# Reading the interface between a minibinder and a Roseburia YqaJ domain protein

The starting design is a 68-residue minibinder with three helices, two of which lie against its target, a YqaJ viral recombinase domain-containing protein from Roseburia.

Target sequence: MEFTEQEKKVLADKYETFKEEIELAMIQNCIVECELYSLLAEIIRGTKSGEKISLRDVSVRRKTKLSMWLHGAAGFPDFVVLEREKSRNARRYGCVEIKCPGKSNILRITKQVKGHIISYGRVIYTNGLQWKFYRVDKEPVKVIVLGRIDPDNQDSVIWEPVDNWYKLMSFLEDWNWKS

Starting binder sequence: NREVRRIIRELFRAVREAYQALPPTRGSRRLRKAMAEVLLDASDSDDRDVVLEAKRRLRRLLAGYLRQ

The site takes in a target helix bearing K111, K114, I117, I118 and S119, a loop bearing V136 and D137, and the nearby M68 and A73. The binder's first helix presents R9, F12, R13, V15, R16 and Y19. Its second contributes R29, L39 and L40, and D44, just beyond it, forms a salt bridge with target K114.

All structures and outcomes here come from computation, not experiment. Each candidate is one binder mutation made on the current lead, the best design so far.

## Candidate 1: R9A

Problem: Binder R9 rests against target V136 and forms a salt bridge with D137. True or false: R9A changes predicted binding very little.

Solution: False; predicted binding deteriorates. The binder no longer has a reliable modelled position, perhaps because alanine has neither the reach nor the charge to engage D137. The starting design stays.

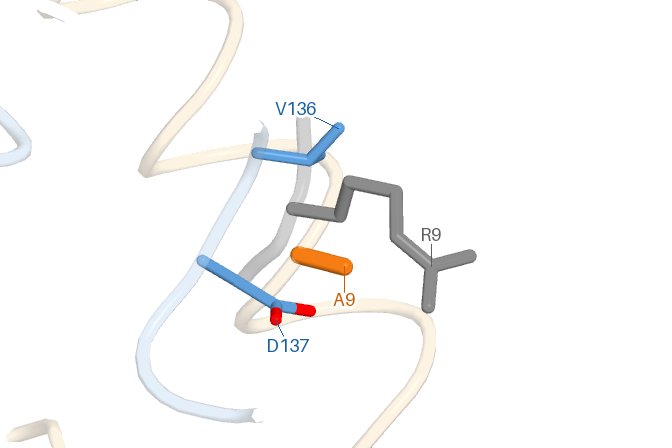
R9A beside target V136 and D137, with the old side chain in gray, the new one in orange and target residues in blue. Dashes in these pictures mark polar contacts in a single prediction; some don't hold up in repeat predictions, and the text doesn't count them.

## Candidate 2: R5K

Problem: R5, on the binder's first helix, has no lasting contact with the target. If we introduce R5K, does predicted binding go down?

Solution: No, it goes up, and R5K becomes the current lead. K5 makes no lasting contact either, but binder R9 now also packs against target D137, and R16 against I118. Any benefit seems indirect, and the contacts do not reveal its cause.

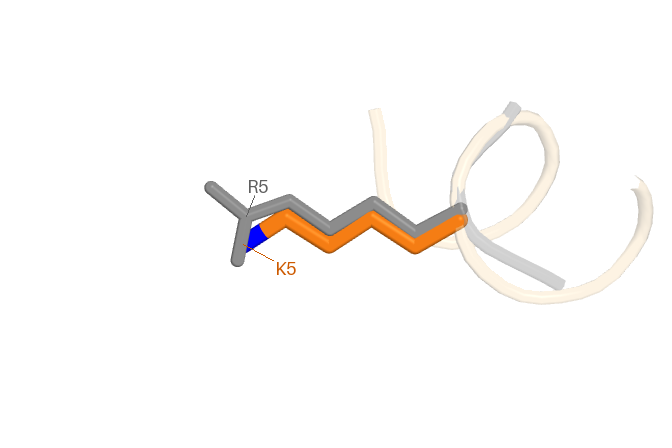
R5K, with no target residue near enough to draw.

## Candidate 3: E53A

Problem: E53 sits on the binder's third helix and does not engage the target. Does E53A make the binder stick better in the model?

Solution: No, predicted binding stays roughly where it was. Alanine is also out of contact, so this charge appears dispensable for the interface. The lead is unchanged.

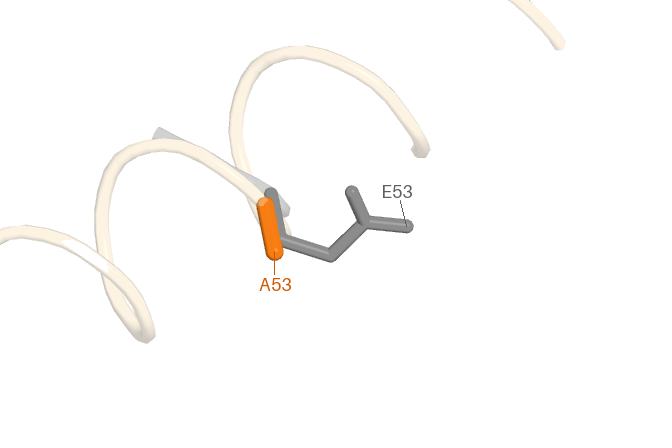
E53A, with no target residue in range.

## Candidate 4: R13Y

Problem: R13, on the first helix, leans on target V136. Does R13Y undermine the current lead's predicted binding?

Solution: Yes, it does, and the mutation is dropped. Tyrosine still touches V136, but binder R16 loses its contact with target I118. A stiff ring may fit less easily here than a flexible arginine, disturbing the neighbor one turn along.

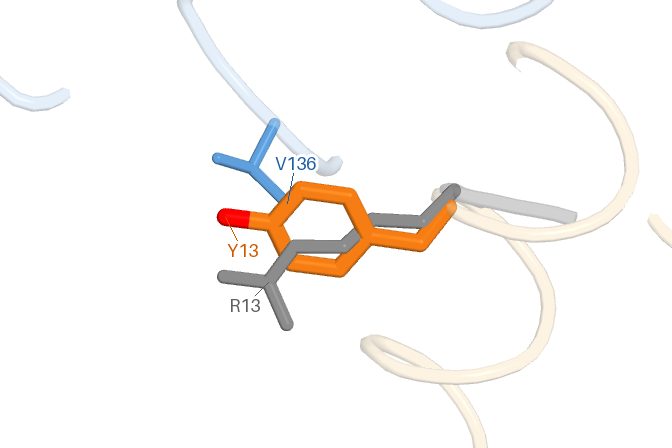
R13Y next to target V136.

## Candidate 5: R9L

Problem: In the current lead, R9 touches target V136 and D137, pairing with the latter's charge. Is R9L enhancing, neutral or detrimental for predicted affinity?

Solution: Strongly detrimental, so the lead stands. As with alanine, the model cannot place the binder with confidence. Hydrophobic bulk seems a poor substitute for a charged group beside an aspartate.

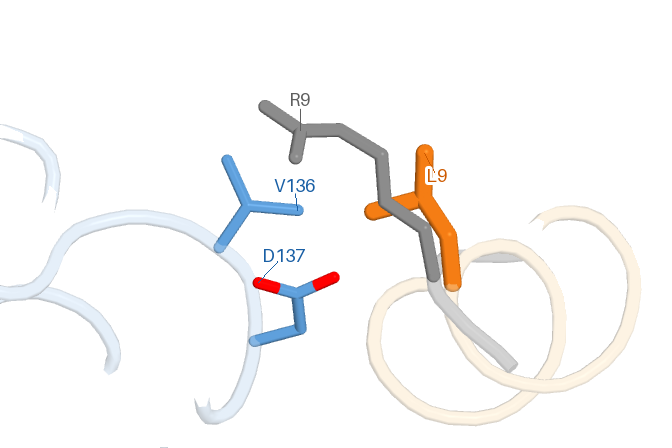
R9L with target V136 and D137.

## Candidate 6: R16Y

Problem: R16, on the first helix, lies against target I118 and G121. True or false: R16Y makes little difference to predicted binding.

Solution: False; predicted binding improves, and R16Y joins R5K in the lead. Tyrosine keeps those contacts and adds target Y120 and V136. Elsewhere, binder I8 and F12 reach K138 and F12 reaches K114, while R9 lets go of V136, and Y19 and L40 of I118. The ring plausibly suits the open surface over a glycine, though the wider rearrangement may also contribute.

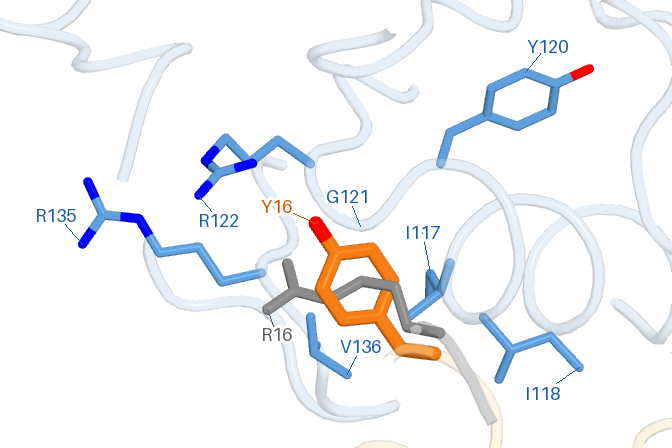
R16Y among target I117, I118, Y120, G121, R122, R135 and V136.

## Candidate 7: R9E

Problem: Binder R9 now meets only target D137, through packing and a salt bridge. Does predicted binding fall with R9E?

Solution: Yes, it drops, and arginine stays. Glutamate still touches D137 but brings two negative charges together, which probably repel. Together with the alanine and leucine results, this suggests a preference for a long, positive side chain.

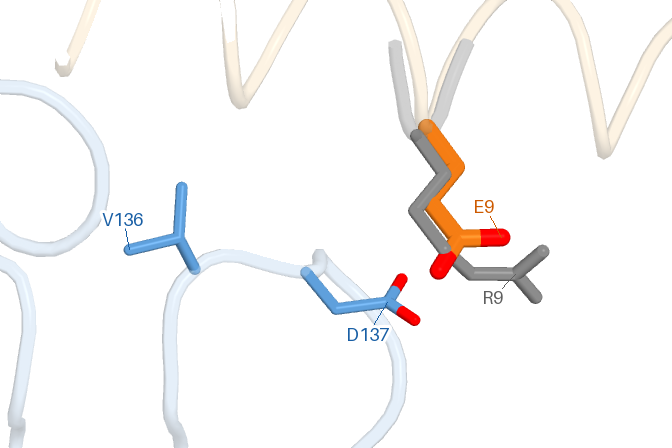
R9E near target V136 and D137.

## Candidate 8: Y16Q

Problem: Binder Y16 covers target I118, Y120, G121 and V136. Would you expect Y16Q to tighten binding?

Solution: No, predicted binding is about the same, and the lead keeps tyrosine. Glutamine touches I118 and hydrogen-bonds to the backbone of target I117 and V136. The contacts elsewhere that shifted with R16Y shift back, so that rearrangement looks unnecessary. Backbone hydrogen bonds apparently can stand in for a ring's packing.

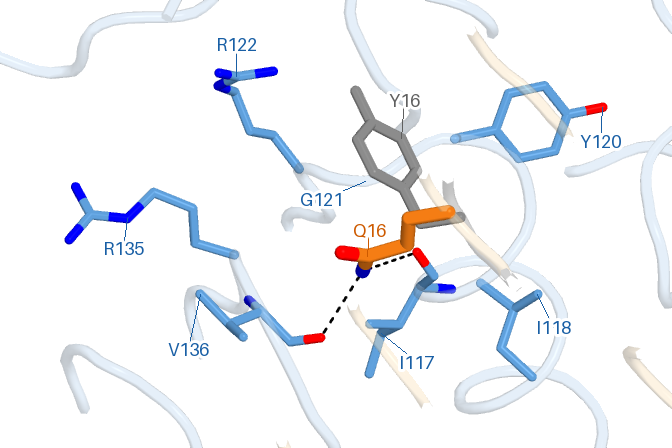
Y16Q surrounded by target I117, I118, Y120, G121, R122, R135 and V136.

## Candidate 9: A36S

Problem: A36, on the binder's second helix, only grazes target A73 and I118. Does A36S weaken the modelled interface?

Solution: No, it keeps pace without displacing the lead. Serine brushes the same residues just as lightly, and is probably tolerated because it is nearly as small as alanine.

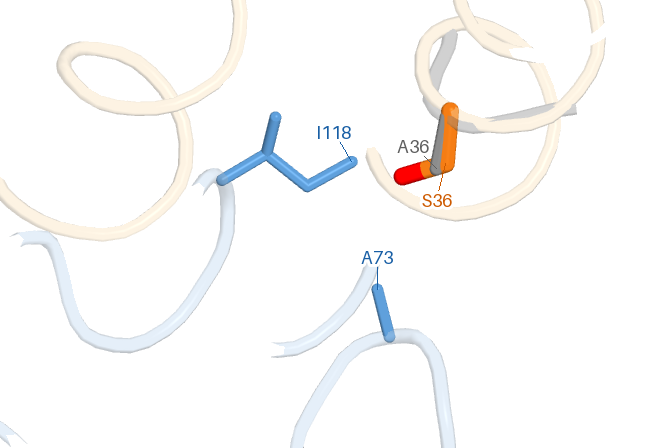
A36S facing target A73 and I118.

## Candidate 10: R26E

Problem: R26, on the second helix, has no persistent target partner. How would you classify R26E for predicted affinity: enhancing, neutral or detrimental?

Solution: Neutral, and it is not carried forward. Glutamate finds no partner either, which likely explains why reversing this charge matters so little.

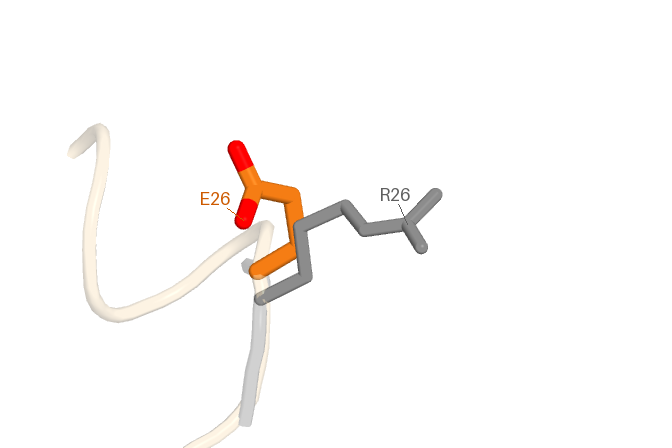
R26E, with no target residue close enough to show.

## Candidate 11: A14F

Problem: A14 is on the first helix but makes no regular contact with the target. True or false: A14F leaves predicted binding much as it is.

Solution: True, and the lead is unchanged. Phenylalanine does not engage the target either, so its extra hydrophobic surface appears to go unused.

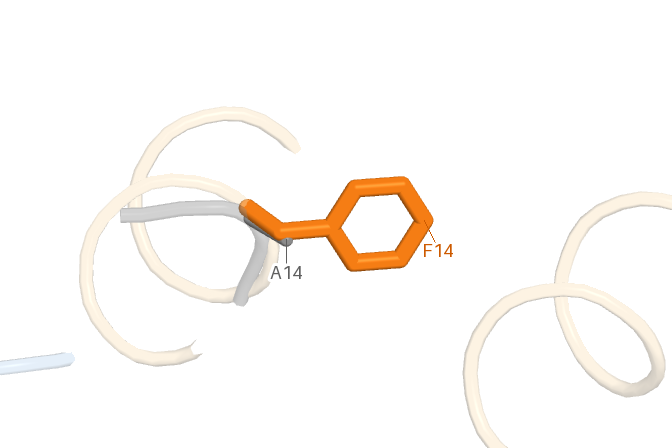
A14F, with no target residue nearby to draw.

## Candidate 12: L39F

Problem: In the current lead, L39 on the second helix just brushes target I118. If we make L39F, does predicted binding go down?

Solution: Yes, it drops sharply, so leucine stays. The ring does settle against I118, and binder S43 reaches target K114, while I8 loses K138. Those contacts do not explain so large a fall; the bulkier side chain may crowd the way the binder's helices sit.

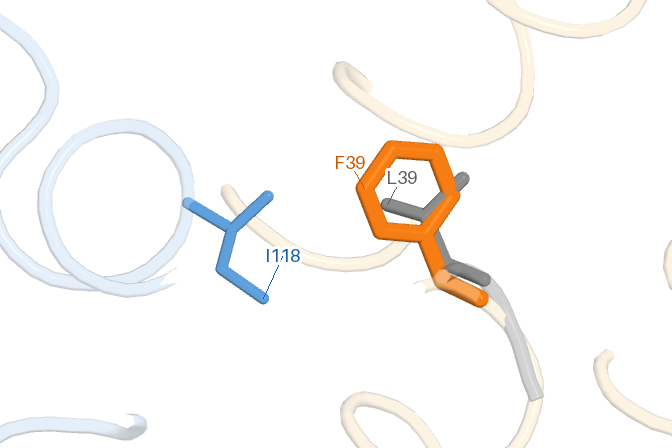
L39F alongside target I118.

## Candidate 13: V15K

Problem: V15, on the first helix, nestles against target I118. Does V15K give the binder a better predicted grip?

Solution: No, it makes predicted binding much worse and is discarded. No dependable bound arrangement emerges. Lysine probably forces a long, charged side chain into a snug hydrophobic contact.

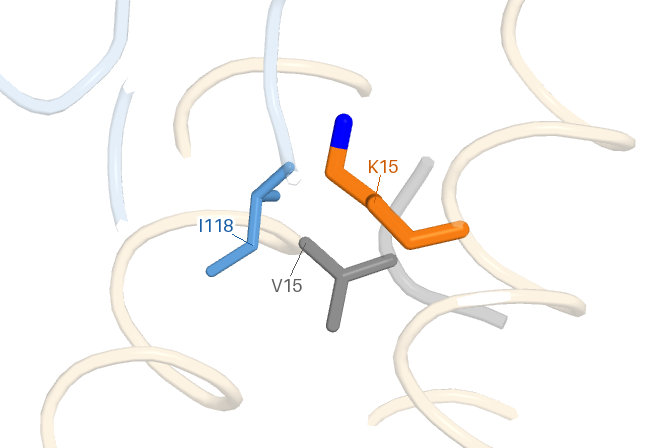
V15K beside target I118.

## Candidate 14: Y19F

Problem: Y19, late in the first helix, touches target A73 and S119. Does Y19F erode the current lead's predicted binding?

Solution: No, it builds on it, and Y19F joins R5K and R16Y in the lead. The ring now rests on target I118 instead. Binder D41 gains a salt bridge with K111, while F12 loses V136. Removing the hydroxyl may let the ring settle onto the hydrophobic surface, and the new charge pair may help.

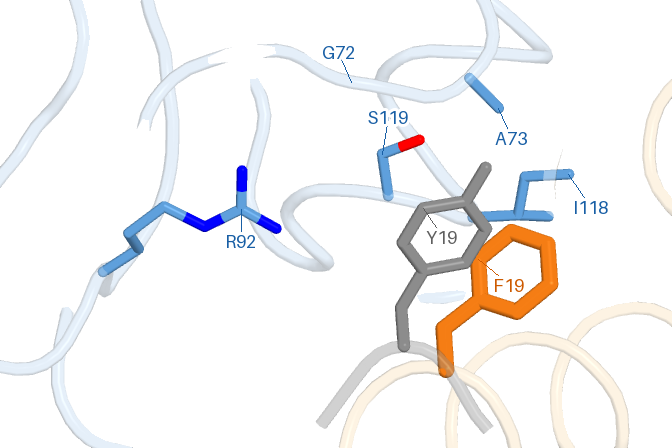
Y19F with target G72, A73, R92, I118 and S119.

## Candidate 15: A36V

Problem: Binder A36 still sits at the very edge of contact with target A73 and I118. Is the predicted effect of A36V enhancing, neutral or detrimental?

Solution: Detrimental, so alanine remains. Valine makes fuller contact with both, but binder F12 loses target D137 and Y16 loses I118. Since serine is tolerated, size is the likely issue: a branched side chain may nudge the first helix out of place.

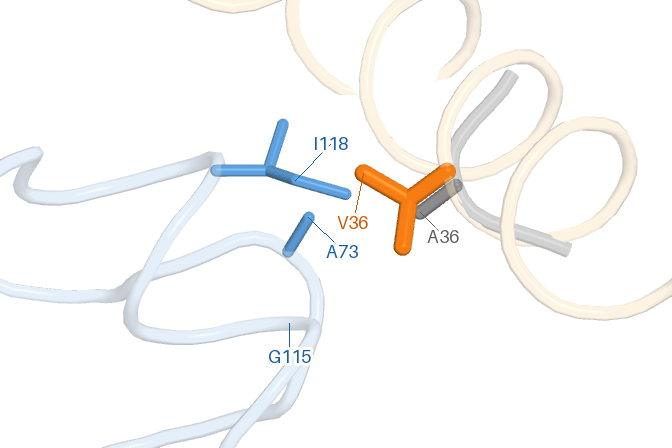
A36V near target A73, G115 and I118.

## Candidate 16: Y16F

Problem: Binder Y16 now lies across target I118, G121 and V136. True or false: Y16F hardly alters predicted binding.

Solution: True, and the lead retains tyrosine. Phenylalanine keeps those contacts and adds target S119 and Y120 with no clear benefit. The tyrosine hydroxyl seems to contribute little.

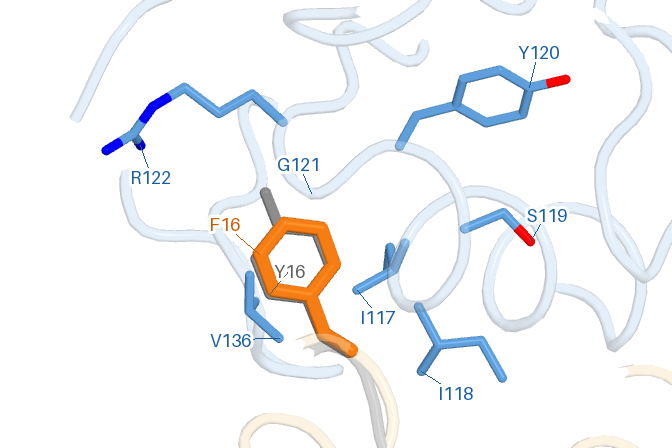
Y16F among target I117, I118, S119, Y120, G121, R122 and V136.

## Candidate 17: F12V

Problem: F12, on the first helix, is cradled by target K114, I117, I118, D137 and K138. Does introducing F12V lower predicted binding?

Solution: Yes, steeply, and phenylalanine stays. The model no longer settles on a trustworthy placement. Valine is hydrophobic but probably too short to span the space between the target's helix and loop.

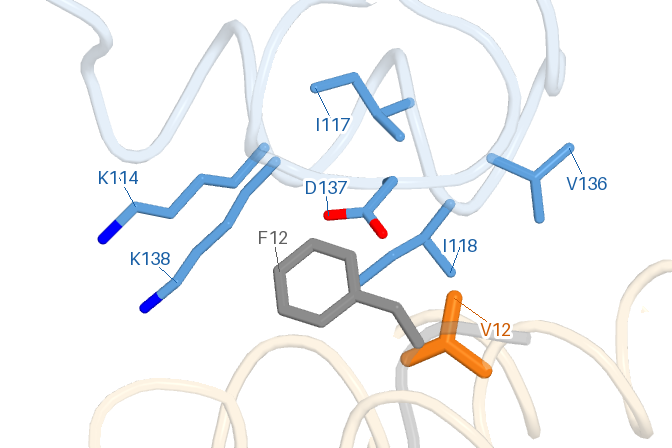
F12V amid target K114, I117, I118, V136, D137 and K138.

## What this target wants from a binder

The best design carries R5K, R16Y and Y19F. Its modelled interface is confident, and its predicted binding is far better than the starting design's.

Final binder sequence: NREVKRIIRELFRAVYEAFQALPPTRGSRRLRKAMAEVLLDASDSDDRDVVLEAKRRLRRLLAGYLRQ

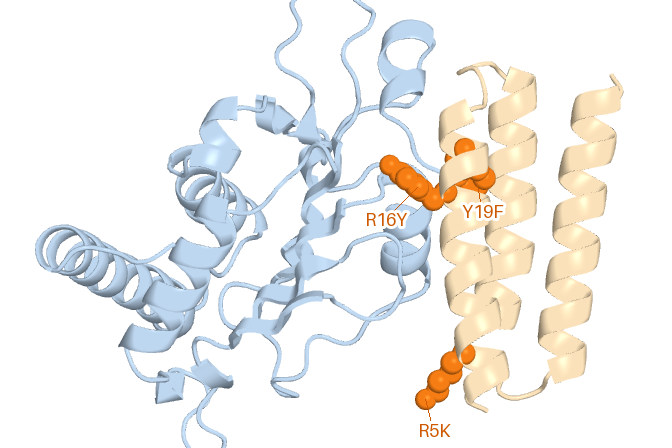
The final complex, with the target in pale blue, the binder in pale orange and side chains that differ from the start as orange spheres.

The predictions favor a hydrophobic cluster around target I118, formed by binder F12, V15, Y16, F19 and L39. They favor a large ring at 12, a compact nonpolar residue at 15, and phenylalanine over tyrosine at 19. Position 16 is more forgiving, accepting either ring or a glutamine that bonds to the target's backbone. On the second helix, leucine suits 39 and a small residue suits 36.

Around that cluster, the models favor arginine at binder position 9, facing target D137, and arginine over tyrosine at 13, against V136. Binder D41 and D44 pair with target K111 and K114, while Q20 and S43 hydrogen-bond to the S119 backbone and K114, though none of these binder positions is tested by mutation. Lysine is preferred at 5 for unclear reasons, and the changes tried at 14, 26 and 53 make little difference.

The predictions argue against a nonpolar or acidic residue at 9, a smaller side chain at 12, a charge at 15, and added bulk at 36 or 39, even when that bulk brings closer contact with I118.